Fitting a minibinder to an ArnR1-like winged helix-turn-helix domain

The site on this target mixes two kinds of chemistry. Aromatic and aliphatic side chains, which are best shielded from water, lie among arginines, lysine and acidic groups, which are costly to bury without a partner. A binder has to accommodate both on a largely helical surface.

The target is an ArnR1-like winged helix-turn-helix domain-containing protein from Methanomicrobia, possibly just one domain of it: MNTEGMPLWKGTLDIPPKIGDDTKKMKRGVSTRSRWEIIQDILDVIVTTENRAKKTRIMKMAYLDWKNFQRHFGFLIDSGFIVEIDDPSEGTVYGLTRRGKELRSKLKDLELVVSV

The starting binder has 75 residues and meets the target mainly through its first and third helices: DSDLVVRLINRLFDAMYNRIVRDSDELDRFLDSMLEELDREDPGDDSERAREVVASFAEFFADILDQRRRRRRRQ

Predicted structure:
Amino acid sequence: MNTEGMPLWKGTLDIPPKIGDDTKKMKRGVSTRSRWEIIQDILDVIVTTENRAKKTRIMKMAYLDWKNFQRHFGFLIDSGFIVEIDDPSEGTVYGLTRRGKELRSKLKDLELVVSV
Amino acid sequence: DSDLVVRLINRLFDAMYNRIVRDSDELDRFLDSMLEELDREDPGDDSERAREVVASFAEFFADILDQRRRRRRRQ
Repeated sequence: MNTEGMPLWKGTLDIPPKIGDDTKKMKRGVSTRSRWEIIQDILDVIVTTENRAKKTRIMKMAYLDWKNFQRHFGFLIDSGFIVEIDDPSEGTVYGLTRRGKELRSKLKDLELVVSV
Repeated sequence: DSDLVVRLINRLFDAMYNRIVRDSDELDRFLDSMLEELDREDPGDDSERAREVVASFAEFFADILDQRRRRRRRQ
């Protein structure tokens, strides 16, 4: 089998080419997220939505069903990481508090420690 | 090492979710008990990095618990 011209995937047919770890990571990242990973995703959605995100948008973009979302979102509200904002033009939206931004920063540090 | 960190962090979040601890003193005792249990079950792990990460999260949660306690006392 030829390995010419593609050193990144070397040895295409002596063994089925081993695509990097993306396939394994993708399975774990979507279907088996740990609690802190889910929290990180929720916080990231809010930040990328200009710190003013609708509840349903957070649930959808964090890939959560309603039951799991209510549990995690409730924890974030009760602990003071997320605050409800009543906007005259947009209605009820949610943003990170200062403590919520600190939690997000700590979760990014954790991600670096556990990344392999 | 990283498996230990994940387990400890998940235990901390579970404690906060289920309101197992009510103030920073209870959190400290919970952490001590948890770390002692893990050392007994996984004796080969001495990662200073794992302890530093967990302590950082615990300190952060302790501030939250103390703030909640102060608010209850005002009422």

All structures and binding effects here come from calculation, not experiment. Each mutant is built on the baseline, the best design so far, and is compared with it. Substitutions are always in the binder.

Mutant 1. The substitution is F to M at position 13, in helix 1, where the ring lies against the target's W36, I39 and F75. The result is a predicted loss. The mutant cannot be placed on the target with confidence, so its contacts are unknown. Methionine is also hydrophobic, but a flexible chain probably fills this partly aromatic patch less well than a flat ring.

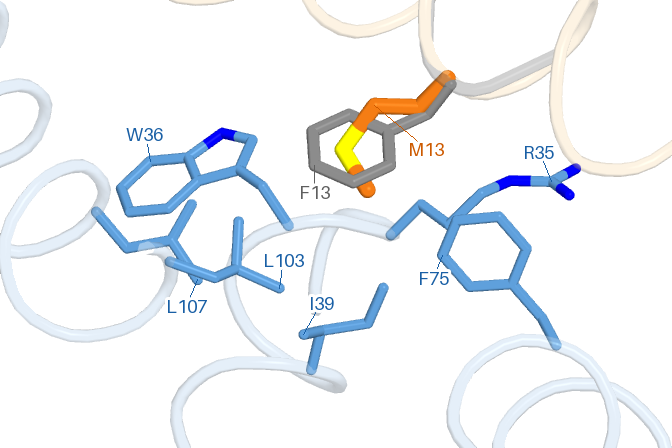
F to M at position 13 near the target's W36, I39 and F75, with the old side chain gray, the new one orange and target residues blue. Here and below, any dashes link polar atoms that lie close in one sampled model; the text counts only contacts that most of the models share.

Mutant 2. V to Y at position 6 is paired with F to E at position 57. V6 in helix 1 touches the target's V114, and F57 in helix 3 covers the target's K106, L107 and L110. This mutant is expected to be a much weaker binder, and it has no reliable pose. Burying a carboxylate against leucines could be costly, and so could crowding from tyrosine, but the pair does not separate these effects.

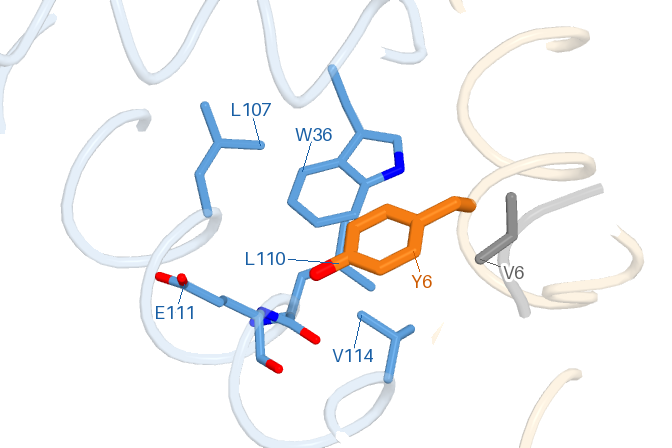
V to Y at position 6, laid onto the baseline pose, near the target's W36, L110 and V114.

Mutant 3. D becomes Q at position 3, a helix 1 site with no consistent contact with the target. This brings a predicted gain, and the mutant becomes the baseline. Q3 makes no steady contact either, but far along the chain the binder's R68 gains a hydrogen bond to the target's S79. The contacts do not explain how removing this charge helps.

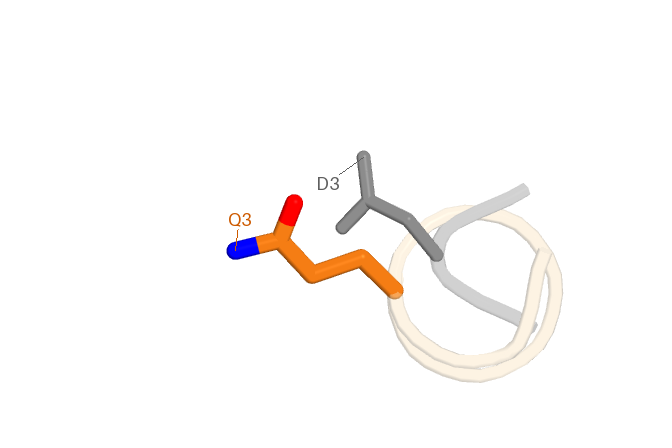
D to Q at position 3, with no target residue near enough to draw.

Mutant 4. F to M at position 13 is tried on the new baseline, where F13 touches the target's R35 as well as W36, I39 and F75. The predicted loss is large, and again the binding pose is uncertain. Two backgrounds now agree, which suggests that this site needs the shape or bulk of the ring as well as its hydrophobicity.

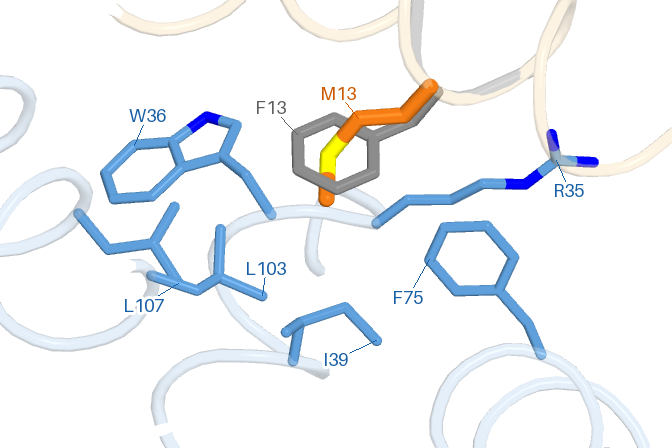
F to M at position 13 among the target's R35, W36, I39 and F75.

Mutant 5. Helix 1 receives S to G at position 2 and R to A at position 7. S2 rests on the target's V114, while R7 has no regular partner on the target. Together they give a large predicted loss. G2 only grazes the target's V113 and V114, A7 makes no steady contact, and the binder's V5 loses its packing on V114. Glycine may loosen the start of the helix, though either substitution could contribute.

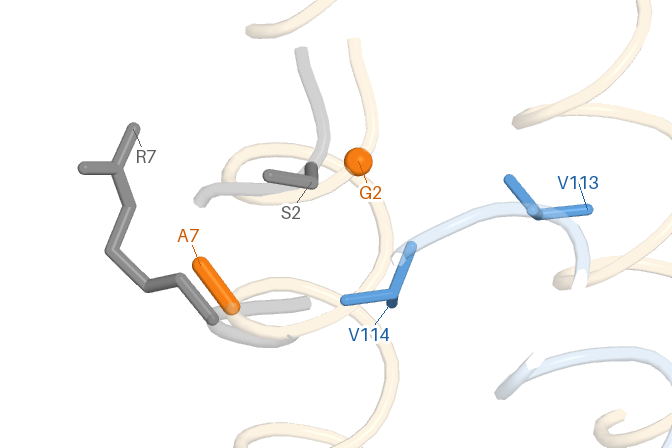
S to G at position 2 and R to A at position 7, with the target's V113 and V114.

Mutant 6. The substitutions are N to G at position 10 and S to L at position 56. N10 brushes the target's S34, R35 and W36, and S56 hydrogen-bonds to the target's K106. A much weaker binder is expected, and no dependable pose emerges. Glycine tends to destabilize a helix and leucine cannot hydrogen-bond through its side chain, so both are plausible causes.

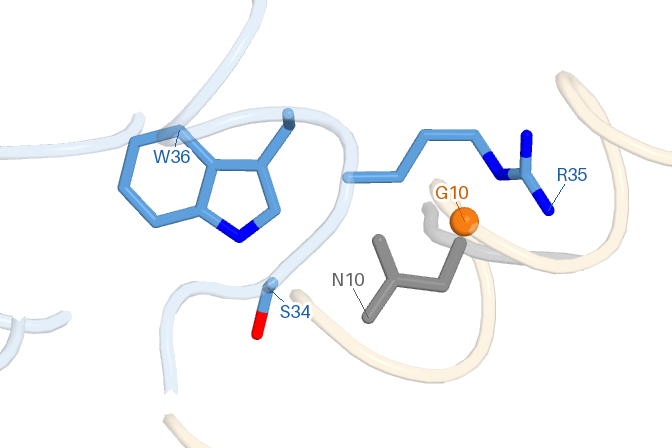
N to G at position 10, laid onto the baseline pose, beside the target's S34, R35 and W36.

Mutant 7. Next is Y to M at position 17, in helix 1. The tyrosine contacts the target's R35, I39, R71, H72 and F75, and hydrogen-bonds to H72. Predicted binding is about unchanged, so the baseline stays. M17 keeps the packing except on I39, and gives up the hydrogen bond. The binder's D14 now packs on the target's R35, and its N18 hydrogen-bonds to the target's R71. These may compensate, and tyrosine appears to be replaceable here.

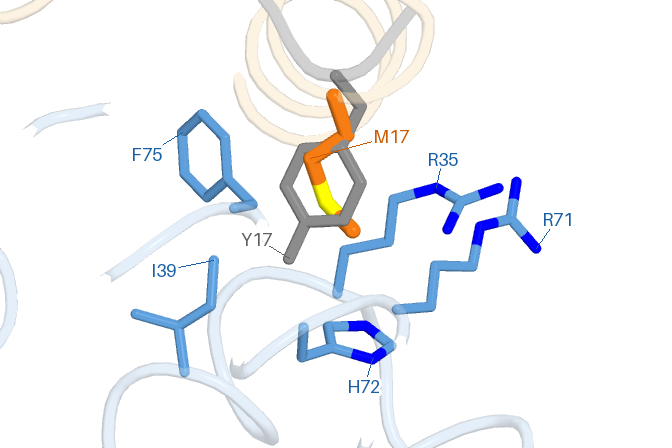
Y to M at position 17 with the target's R35, I39, R71, H72 and F75.

Mutant 8. S to G at position 2 is made alone, removing the side chain that rests on the target's V114. The outcome is a predicted loss. G2 retains only a faint contact with V114, so lost packing or a looser helix may be responsible. Mutant 5 fares worse, suggesting that replacing the binder's R7 adds a cost despite its lack of steady target contacts.

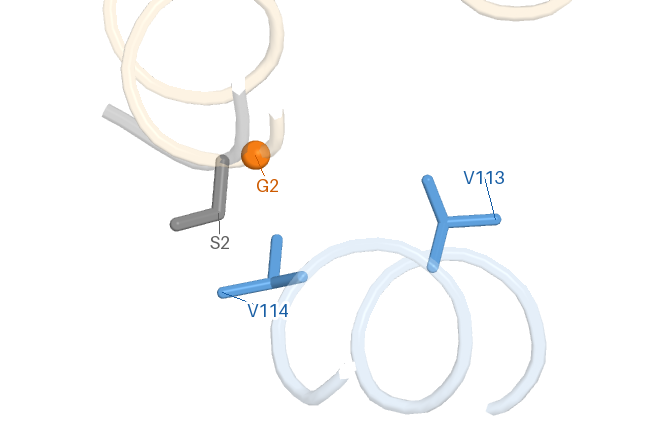
S to G at position 2 beside the target's V113 and V114.

Mutant 9. V to Q at position 5 accompanies Y to F at position 17. V5 packs against the target's V114, and Y17 fills the patch around the target's H72 and F75. The pair is expected to be a weaker binder. Q5 just skims the target's L110 and V113, while F17 keeps most of the packing without the hydrogen bond. The binder's F57 trades the target's L110 for L103, and the bond from its R68 to the target's S79 disappears. Since position 17 tolerates methionine, a polar residue facing the hydrophobic end of the target is the likelier cause, though it is not tested alone.

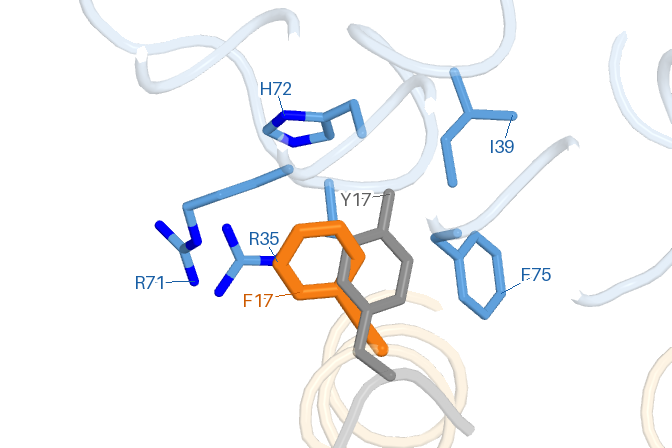
Y to F at position 17 with the target's R35, I39, R71, H72 and F75.

Mutant 10. In helix 3, I to A at position 64 shortens a side chain that lies on the target's F81 and R99. A loss is predicted. A64 still touches F81 but no longer reaches R99, and the binder's R68 loses its hydrogen bond to the target's S79. Alanine is probably too small to span this surface.

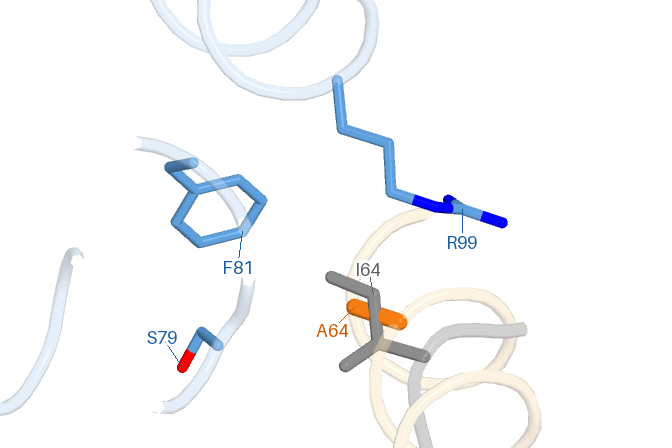
I to A at position 64 near the target's S79, F81 and R99.

Mutant 11. I to F at position 9 is combined with I to R at position 64. I9 sits against the target's W36 and L110, and I64 against the target's F81 and R99. The combination carries a large predicted loss, with no trustworthy placement on the target. The ring may be too bulky at position 9, or arginine may be repelled by R99, or both.

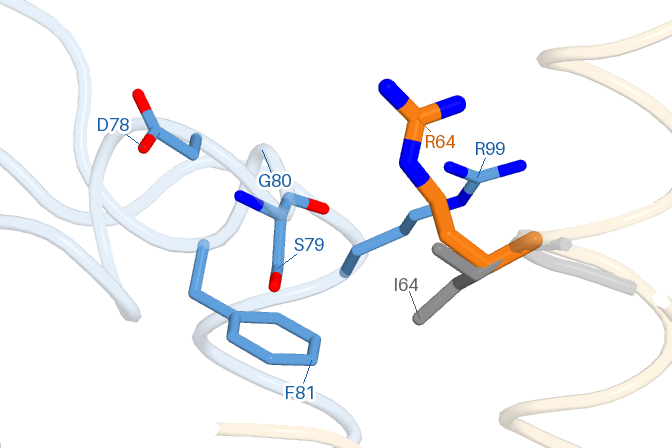
I to R at position 64, laid onto the baseline pose, near the target's S79, F81 and R99.

Mutant 12. Y to F at position 17 now comes with F to L at position 60. Y17 packs on and hydrogen-bonds to the target's H72, while F60 in helix 3 touches the target's F81, R99, E102, L103 and K106. This mutant is expected to be a stronger binder, and both substitutions enter the baseline. F17 packs on the target's R35, R71, H72 and F75, and L60 keeps the old partners except E102. The binder's F57 gains the target's L103, and its V5 shifts from the target's V114 to V113. A smaller residue at 60 may let the helix settle better, but neither substitution can be credited alone.

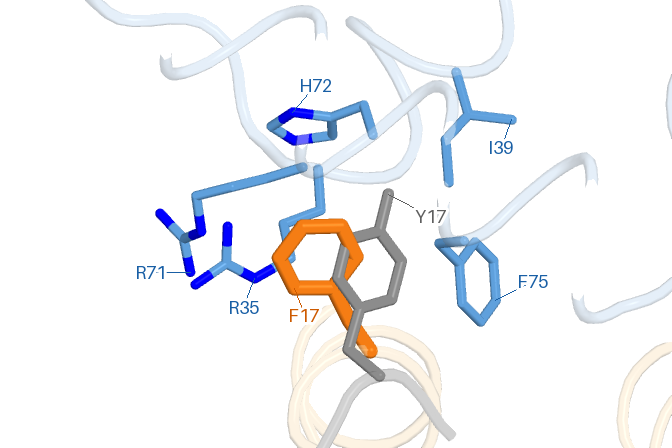
Y to F at position 17 against the target's R35, I39, R71, H72 and F75.

Mutant 13. Helix 1 takes N to K at position 10 and F to L at position 17. In this baseline N10 hydrogen-bonds to the target's W36, and F17 contacts the target's R35, R71, H72 and F75. The prediction hardly moves, and neither substitution is kept. K10 packs on the target's S34, and L17 exchanges the target's R71 for I39. The binder's own R71 gains a hydrogen bond to the backbone of the target's D78, while its R68 releases the target's S79. Both positions seem adaptable, unless opposing effects cancel.

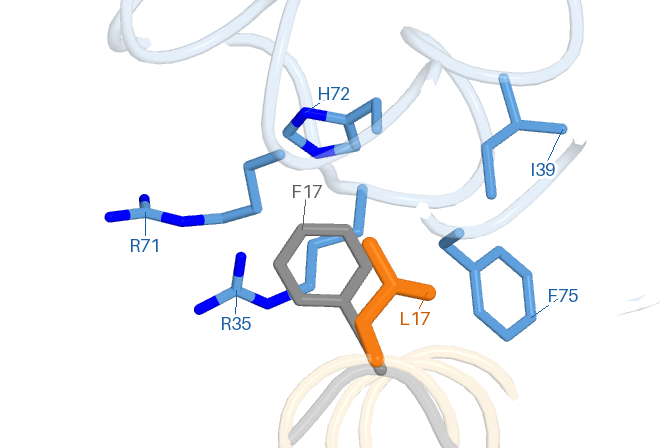
F to L at position 17 with the target's R35, I39, R71, H72 and F75.

Mutant 14. Two neighbors change, D to N at position 63 and I to L at position 64. D63 lightly touches the target's R99, and I64 now packs on the target's S79, F81 and R99. The result is a predicted loss. N63 remains a marginal contact and L64 no longer reaches S79, although the binder's F13 gains the target's L103. Losing a negative charge near arginine could matter, as could the different branching of leucine.

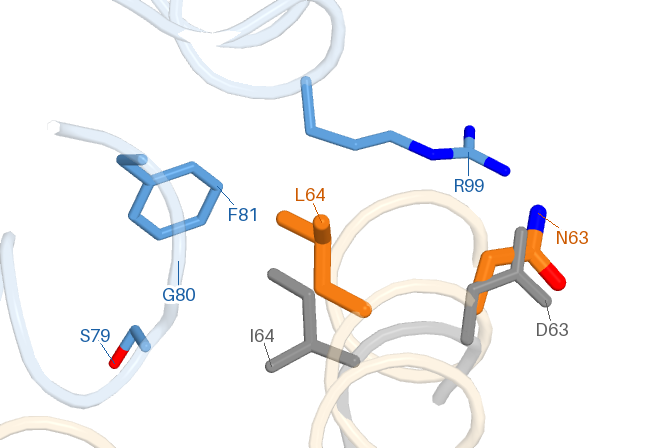
I to L at position 64 and D to N at position 63, with the target's S79, F81 and R99.

Mutant 15. L to K at position 60 is made with D to E at position 63. L60 nestles among the target's F81, R99, L103 and K106, and D63 grazes R99. The mutant is expected to be a far weaker binder, and its pose is unresolved. Lysine is the more likely culprit, since it would bring a positive charge between hydrophobic and positively charged groups, but it is not isolated.

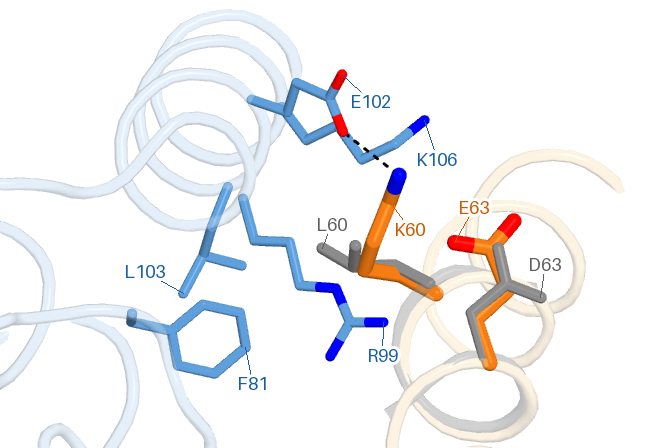
L to K at position 60 and D to E at position 63, with the target's F81, R99, E102, L103 and K106.

Mutant 16. The substitutions are D to E at position 14, in helix 1, and Q to N at position 67, in helix 3. D14 forms a salt bridge with the target's R35, and Q67 hydrogen-bonds to the target's R99. A gain is predicted, and both are carried forward. E14 keeps the salt bridge and adds packing on R35, while N67 packs on R99 without the hydrogen bond. The binder's F13 gains the target's L103, though its R70 comes close to the like charge of R99. Glutamate's extra reach may help, but the gain belongs to the pair.

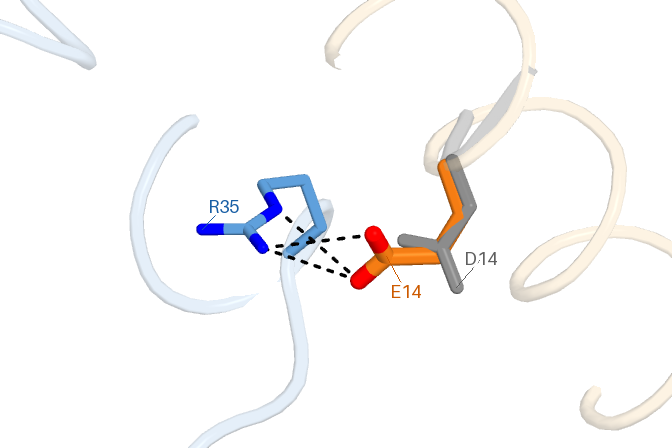
D to E at position 14 beside the target's R35.

Mutant 17. F to M at position 17 is joined by D to E at position 63. F17 lies on the target's R35, R71, H72 and F75, and D63 now has a salt bridge with the target's R99. This pair gives a predicted loss. Both new residues keep those contacts, but the binder's N10 loses its hydrogen bond to the target's W36, and its F13 loses the target's R35 and L103. A small shift of helix 1 may be responsible, and it is unclear which substitution would drive it.

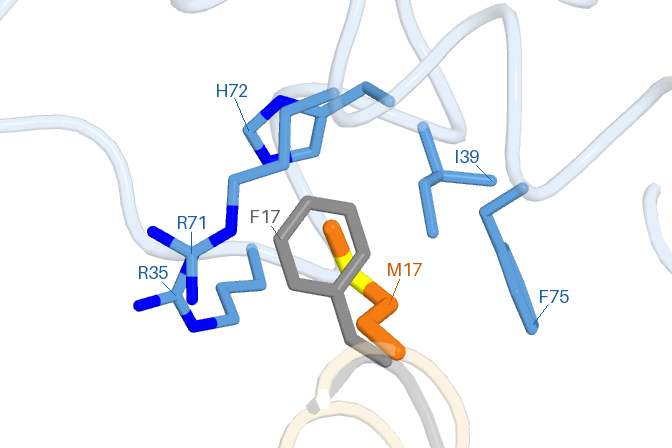
F to M at position 17 with the target's R35, I39, R71, H72 and F75.

Mutant 18. S becomes E at position 33, in helix 2, where serine has no lasting contact with the target. Predicted binding stays about level, and the baseline is retained. E33 packs on the target's P7 and hydrogen-bonds to the backbone of the target's L8. These contacts lie outside the main site and apparently add little.

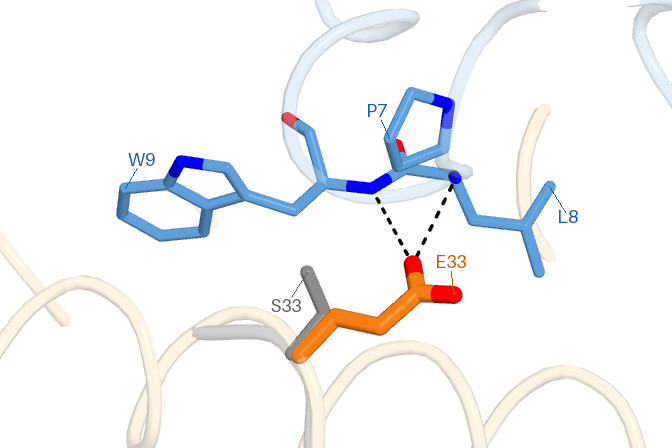
S to E at position 33, with the old binder laid onto the new pose, near the target's P7, L8 and W9.

The best design overall is mutant 16. It carries D to Q at position 3, D to E at 14, Y to F at 17, F to L at 60 and Q to N at 67. It is expected to be a much stronger binder than the start, and its interface is modelled with confidence.

Its sequence is: DSQLVVRLINRLFEAMFNRIVRDSDELDRFLDSMLEELDREDPGDDSERAREVVASFAELFADILDNRRRRRRRQ

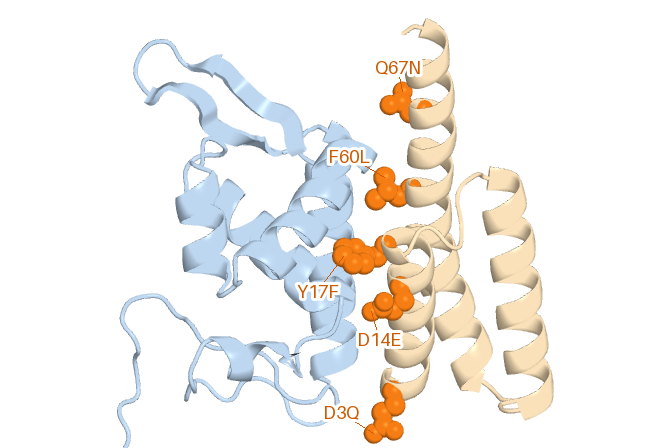
The whole final complex, with the target pale blue, the binder pale orange and the side chains that differ from the start as orange spheres.

For this target, the predictions favor a hydrophobic core supplied by two helices. In helix 1, the clearest preference is phenylalanine over methionine at position 13, against the target's W36 and I39. The best design flanks it with aliphatic V6 and I9, and covers the target's F75 with M16 and F17. Position 17 accepts several hydrophobic side chains and does not seem to need a hydroxyl. In helix 3, the binder's F57, L60, F61 and I64 cover the surface formed by the target's F81, L103, L107 and L110, with isoleucine preferred to alanine at 64.

Around that core, the favored design pairs E14 with the target's R35 and D63 with the target's R99, and offers a hydrogen bond from S56 to the target's K106. Glutamine is preferred to aspartate at position 3, for reasons the contacts leave open. The predictions argue against glycine at position 2 and, less firmly because these changes come in pairs, against glycine at 10, a polar residue at 5, larger rings at 6 or 9, and charged side chains at 57, 60 or 64.